Side-chain substitutions in a minibinder against ribonuclease P protein

The target is the ribonuclease P protein component from unclassified Gammaproteobacteria.

Target sequence: MLYKFQPYRRLKKNKDFRSVLSKSQKVSQAYLLAVYQTNDRPNARLGVAVSKRVAKLAVARNRIKRVIRESFRLSQNQLPTIDIVVIVRSEGGNADKKRLRETIDKLWKKLTVPLQLP

Starting minibinder sequence: GGMSPEEAEMERVADAHLDAAMAFLEKNGISDSDLAKMMQDKDFEAIIKLMDSFSEYIEKNPEYGLSEKEIDNGMYFLLSYMEMVAEEAAQ

Backbone model:
């Protein structure tokens, strides 16, 4: 199981629904949203989601994913042992590779500050 | 290294959830500003109704290829999207 979120149905019965949301592990940078959870593996793992609304052509979506994966590979040893899903918003479909690279690198920096205590 | 089977499956599921969420919101005419307002107003009844409707939408559209467990997990992606939209609107 790559994600360790509690089932949604349990959240429906809890009036502290907002409190649970505020504790969810996420960061954003511009048109990128990362949702993450600690894992029990020796390294971080990545999945990248790019909707057809962001880029209709599969080749275009793969180019976006490749930029993010390459940046991840270079930063992976500096990241905590977390499973990360990066979601690309609509503005990301218009970003050139250089801007996308710069944006994702800033996102990783938010995750490499392991001293952010709850 | 290439992508592991677990990473590939994680990515497939995330892509499917994202596509489903965007299609659901478009079909129901729900804008980012509508989502931001629900979050800013702390309208938890509306949020719960939205999430129930989204869950039902995925169940009625099996072509997304999402299991019941994956649908439950995907609710967190939509909620996270709503929080980010609300934070962006608040600047």
């Amino acid at each position: 199981m790559l994600y360790k979120f509690q089932p949604y149905r349990r959240l429906k019965k809890n009036k502290d629904f907002r409190s649970v949301l505020s504790k969810s592990q996420k960061v954003s940078q511009a048109y990128l949203l990362a949702v993450y959870q600690t894992n029990d593996r020796p390294n971080a793992r990545l999945g990248v989601a790019v909707s057809k609304r962001v880029a209709k052509l599969a080749v275009a979506r793969n180019r976006i994913k490749r930029v993010i994966r390459e940046s991840f590979r270079l930063s992976q040893n500096q990241l905590p042992t977390i499973d990360i899903v990066v979601i690309v918003r609509s503005e990301g479909g218009n970003a050139d590779k250089k801007r996308l690279r710069e944006t994702i690198d800033k996102l990783w920096k938010k995750l490499t500050v392991p001293l952010q205590l709850p | 290294g290439g992508m592991s089977p677990e990473e590939a499956e994680m990515e497939r599921v995330a892509d499917a959830h994202l596509d489903a969420a965007m299609a659901f919101l478009e079909k129901n005419g729900i804008s980012d500003s509508d989502l931001a307002k629900m979050m800013q107003d702390k309208d938890f009844e509306a949020i719960i109704k939205l999430m129930d409707s989204f869950s039902e939408y995925i169940e009625k559209n099996p072509e997304y290829g999402l299991s019941e467990k994956e649908i439950d997990n995907g609710m967190y992606f939509l909620l996270s999207y709503m929080e980010m939209v609300a934070e962006e609107a608040a600047q």

All structures and outcomes here are computed, so each verdict reflects a prediction and not an assay.

The first mutant changes S to A at position 80 and E to Q at position 83, both in binder helix 4. S80 grazes target S24, K26, L33 and V35, while E83 packs against target L21 and forms a salt bridge with K26. The variant is predicted to bind better and becomes the parent sequence. A80 keeps light contact with K26, L33 and V35, and Q83 rests against K26 without the salt bridge. Alanine favors helices and may suit the nonpolar L33 and V35, but neither substitution can be credited separately.

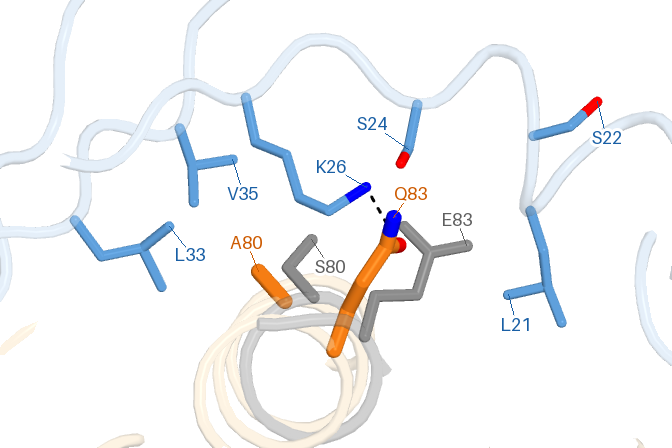
S80A and E83Q near target L21, S24, K26, L33 and V35, with old side chains gray, new ones orange and target residues blue. These views use one predicted model apiece and draw its polar contacts as dashes; a bond that most other predictions lack is treated as absent in the text.

The next substitution is F to I at position 77 in helix 4, where the phenyl ring lies against target V35, V85 and I87. With isoleucine, the binder is expected to grip the target better, and I77 joins the parent sequence. It touches only I87, but binder Y76 now reaches target V85, and binder E7 gains a salt bridge with target R73. A smaller hydrophobic side chain may let its neighbors settle more closely against the target's strands.

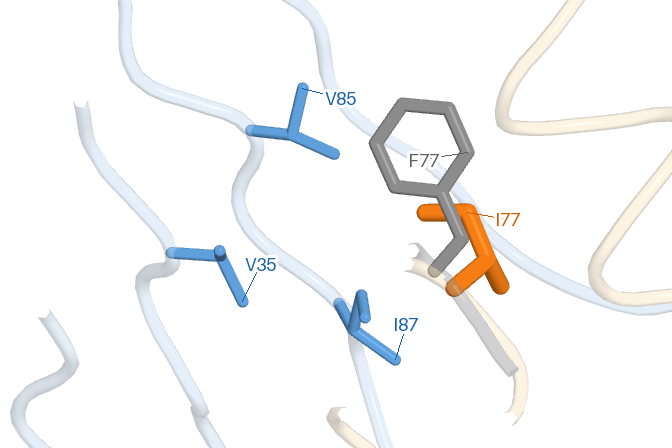
F77I with target V35, V85 and I87.

In helix 1, one mutant combines M to V at position 10 with E to L at position 11. M10 packs against target Y3, L46, D83 and V85. E11 lies along target G47, hydrogen bonds to the V48 backbone and forms salt bridges with K65 and R69. In silico, the pair should lower affinity sharply, and the parent sequence stands. The model cannot place this binder with confidence. Valine lacks methionine's reach and leucine cannot make glutamate's polar bonds, so either could be responsible.

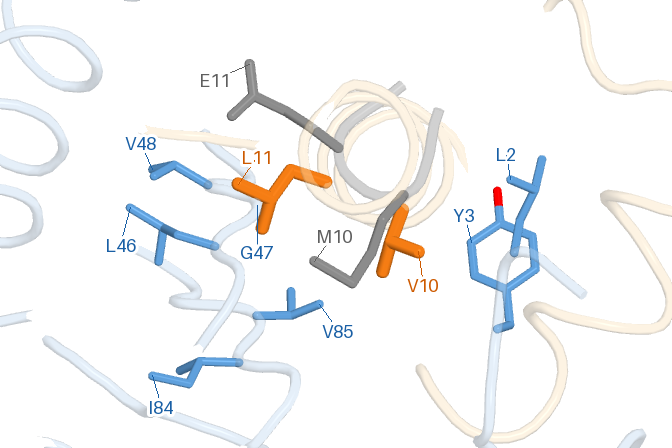
M10V and E11L laid onto the parent pose, near target L2, Y3, L46, G47, V48, I84 and V85.

Another mutant changes I to E at position 77, replacing the side chain that rests on target I87. The predicted outcome is a large loss of affinity, so isoleucine stays. The binder adopts a different pose, in which E77 pairs with target K65. Burying a carboxylate against a hydrophobic patch is costly, which probably disfavors the original arrangement despite the target's many positive charges.

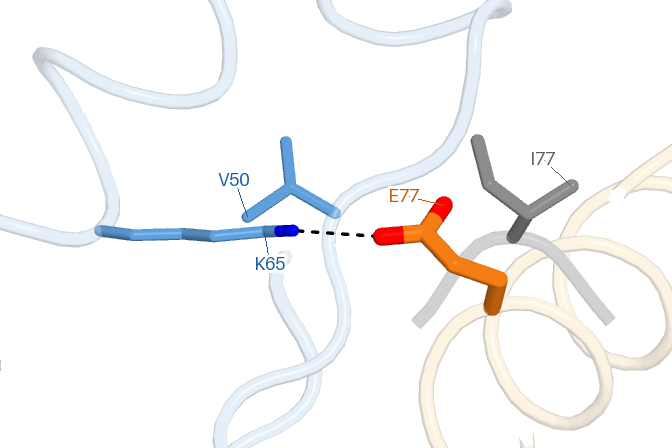
I77E near target V50 and K65, with the parent binder laid onto the new pose.

Next, E to K at position 7 in helix 1 accompanies Q to L at position 83. E7 packs against target R45, hydrogen bonds to the L46 backbone and pairs with R73. Q83, in the current parent, touches target K26 and hydrogen bonds to the L21 backbone. The model points to a steep fall in affinity, and both substitutions are discarded. K7 and L83 still touch R45 and K26, respectively, but all three polar bonds disappear. Placing lysine among arginines is a plausible cause, although the lost bond at position 83 may also contribute.

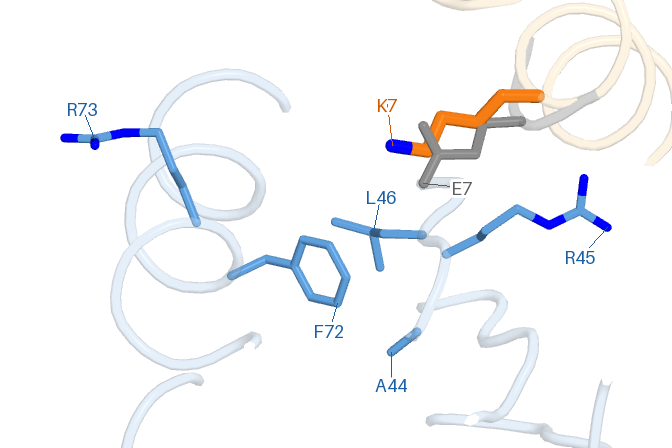
E7K with target A44, R45, L46, F72 and R73.

The substitution E to K at position 68 reverses the charge of a helix 4 residue that forms a salt bridge with target R9. This variant is predicted to bind about equally well, and the parent sequence is kept. K68 makes no steady contact with the target. An exposed salt bridge competes with water and may contribute little, particularly if the replacement can turn away.

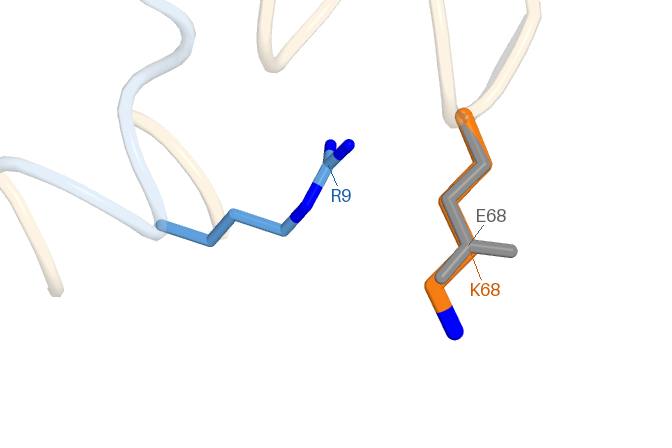
E68K with target R9.

The following mutant has M to I at position 22 in helix 1 and L to R at position 79 in helix 4. M22 lies against target R53, and L79 against target L21. With these substitutions, the modelled grip is about the same, and neither is retained. Both new residues keep the old partners. Binder E45 gains a salt bridge with target R18, while binder D32 loses one with target R89. Arginine's aliphatic stem can probably stand in for leucine here.

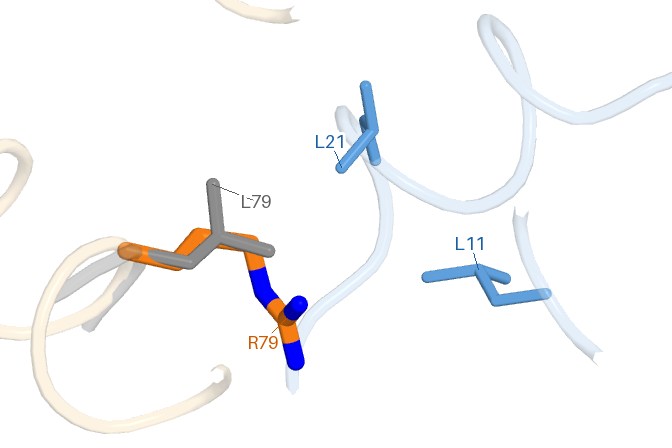
L79R with target L11 and L21.

Within helix 4, M to Y at position 75 is paired with E to L at position 88. M75 packs against target Y8, and E88 forms a salt bridge with target R89. The computation suggests that the pair should lower affinity, so the parent sequence is unchanged. Y75 touches target Q6, Y8 and L11 and hydrogen bonds to the Q6 backbone. L88 touches R89 but cannot balance its charge, and the distant bridge between binder E7 and target R73 is also lost. The extra contacts apparently fail to compensate, though the two substitutions' effects cannot be separated.

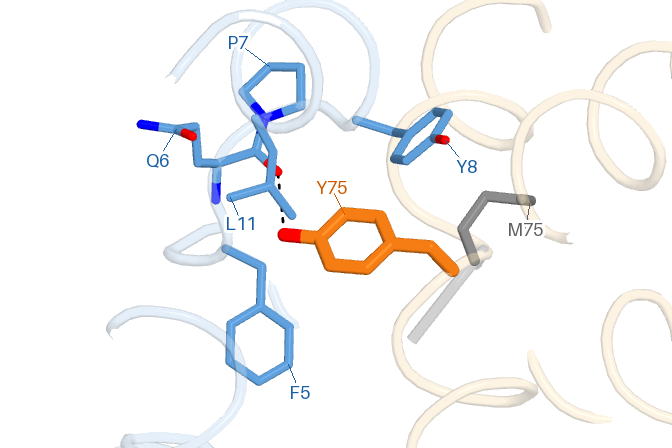
M75Y with target F5, Q6, P7, Y8 and L11.

The substitution Y to F at position 81 removes the hydroxyl from a helix 4 residue that only brushes target L33 and R89. The prediction is essentially no change in affinity, and tyrosine remains. F81 still grazes L33 but no longer reaches R89, and binder D32 loses its salt bridge with that arginine. Neither contact appears to matter much.

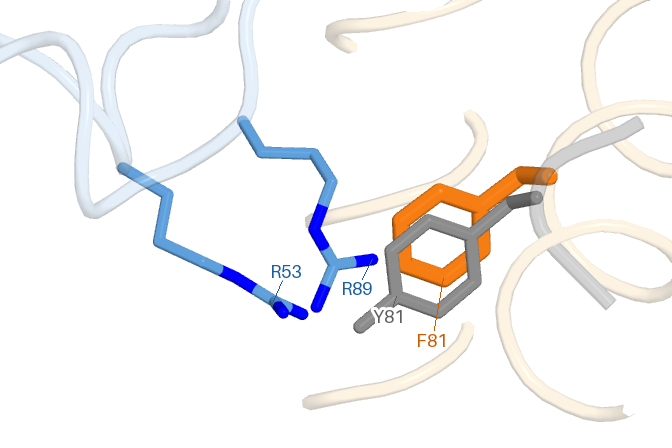
Y81F with target R53 and R89.

Farther along helix 4, E to K at position 87 replaces a glutamate paired with target K26. The model indicates no real difference in affinity, so E87 is kept. K87 hydrogen bonds to target S28 instead. The flexible lysine may simply trade one modest surface interaction for another.

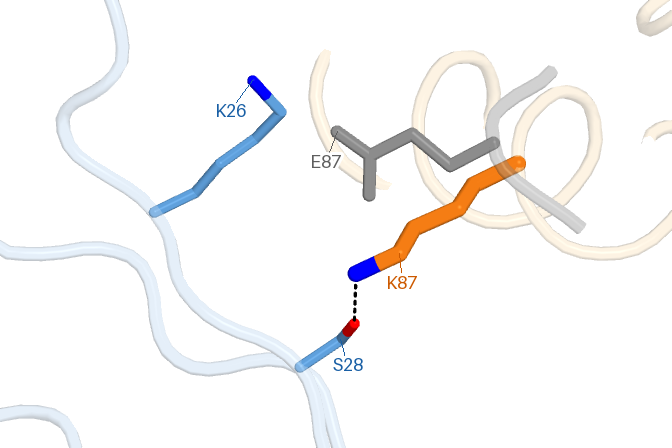
E87K with target K26 and S28.

Another mutant combines D to L at position 15 in helix 1 with E to P at position 87. D15 hydrogen bonds to the target's V50 backbone and pairs with K65, while E87 pairs with target K26. This variant is predicted to bind far worse and is set aside. L15 only skims target A49, V50 and S51, and P87 has no lasting target contact. Since position 87 tolerates lysine, its lost bridge is an unlikely explanation. The loss of D15's polar bonds, distortion of the helix by proline, or both are more plausible.

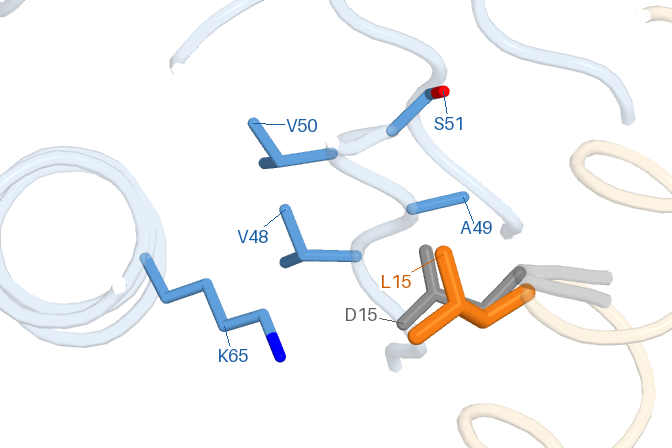
D15L with target V48, A49, V50, S51 and K65.

In helix 3, F to H at position 44 alters a ring that packs against target R18 and L21. With histidine, the binder is expected to hold the target about as well, and the parent sequence stands. H44 keeps R18 and exchanges L21 for F17. This site seems to accept either flat ring, despite their different polarity.

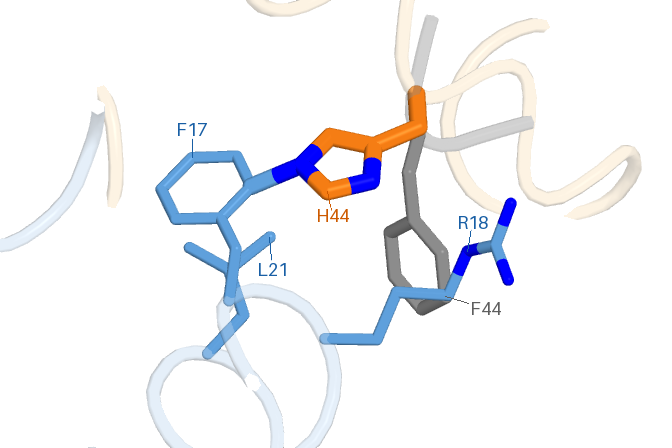
F44H with target F17, R18 and L21.

Back in helix 1, the substitution is D to K at position 19. D19 touches target S51 and hydrogen bonds to the K52 backbone. In silico, this change should greatly lower affinity, so aspartate stays. K19 puts a positive charge close to target K52, and binder L18 loses contact with target I87. Repulsion and the missing hydrogen bond probably act together. Unlike the reversals at positions 68 and 87, this one removes a bond to the target's backbone.

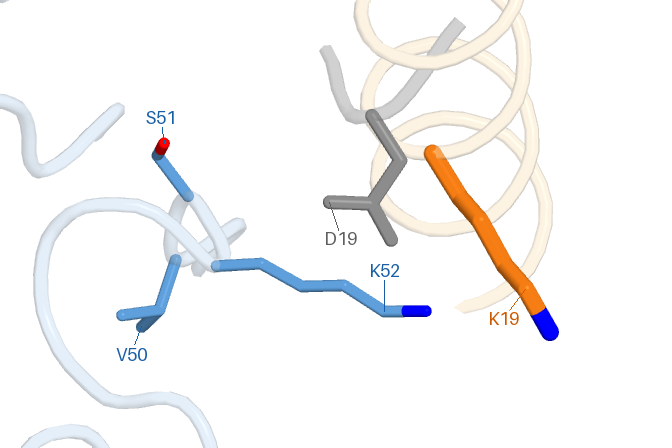
D19K with target V50, S51 and K52.

The next mutant changes M to E at position 84 in helix 4, where methionine packs against target L33 and R89. The predicted outcome is a gain of affinity, and E84 enters the parent sequence. It keeps the L33 contact, forms salt bridges with target K26 and R89, and hydrogen bonds to S28. Binder D32 and E68 lose their bridges to target R89 and R9. Glutamate probably fits because its stem preserves the packing while its carboxylate finds polar partners that methionine cannot use.

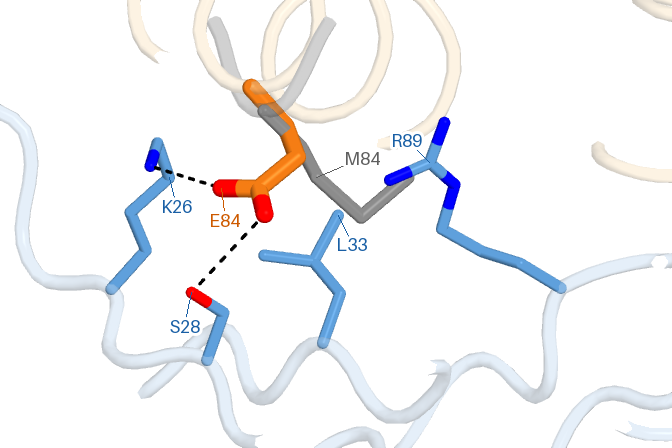
M84E with target K26, S28, L33 and R89.

A double mutant introduces M to Y at position 10 and M to Y at position 51. M10 now lies against target R45, L46, D83 and V85, and M51, in helix 3, against target Y8. The model suggests a severe loss of affinity, and both methionines are kept. No reliable bound arrangement emerges. Rigid rings may not fit spaces that flexible methionines fill, but the result does not identify which site is at fault.

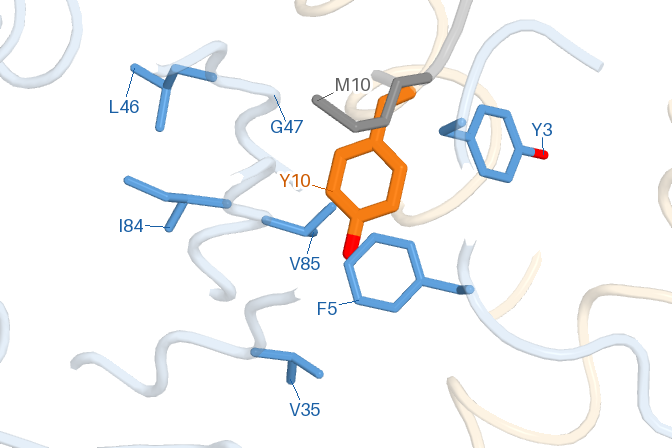
M10Y laid onto the parent pose, near target Y3, F5, V35, L46, G47, I84 and V85.

Another pairing is E to V at position 11 with I to P at position 77. E11 bonds to the target's V48 backbone, K65 and R69, and I77 packs against target I87. The variant is predicted to bind much worse and is not carried forward. Its placement on the target is too uncertain to read contacts from. Valine cannot make E11's polar bonds and proline may disrupt helix 4, and either could suffice.

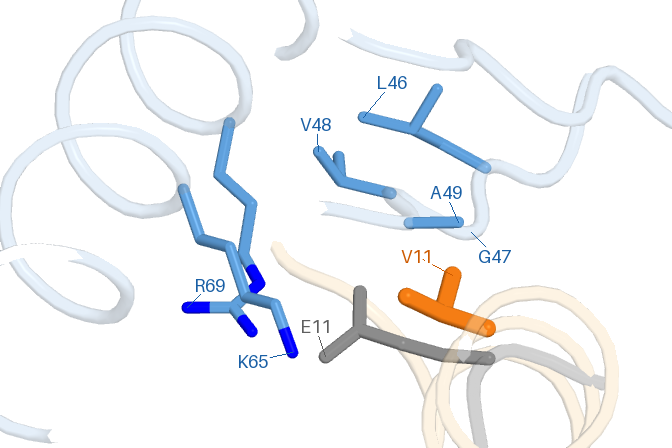
E11V laid onto the parent pose, near target L46, G47, V48, A49, K65 and R69.

The best design carries F77I, S80A, E83Q and M84E. It has a confidently modelled interface and is predicted to bind far better than the starting minibinder.

Final sequence: GGMSPEEAEMERVADAHLDAAMAFLEKNGISDSDLAKMMQDKDFEAIIKLMDSFSEYIEKNPEYGLSEKEIDNGMYILLAYMQEVAEEAAQ

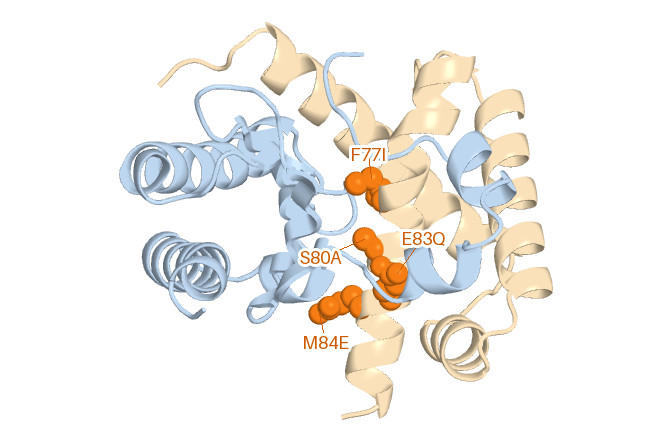
The final complex, with the target pale blue, the binder pale orange and side chains that differ from the start as orange spheres.

The predictions favor acidic residues where this basic target offers several partners or exposed backbone. Binder E7, E11, D15 and D19 bond to the backbone of target L46, V48, V50 and K52, respectively, and E11 and D15 also pair with K65. Every mutant that replaces one of them scores far worse, although only D19 is tested alone. Binder E84 engages target K26, S28 and R89 together, whereas the single salt bridges at positions 68 and 87 appear dispensable.

Against target V85 and I87, the predictions favor hydrophobic side chains of moderate size, with isoleucine preferred at binder position 77 and methionine retained at 10. Binder M51, D52, D72 and M75 surround target Y8, and A80 with Q83 is favored as a pair near target K26. Binder positions 22, 44, 79 and 81 tolerate the replacements tried. The changes to avoid are a carboxylate at 77, a positive charge at 19 and, with less certainty, lysine at 7, nonpolar residues at 11 or 15, and proline within helix 4.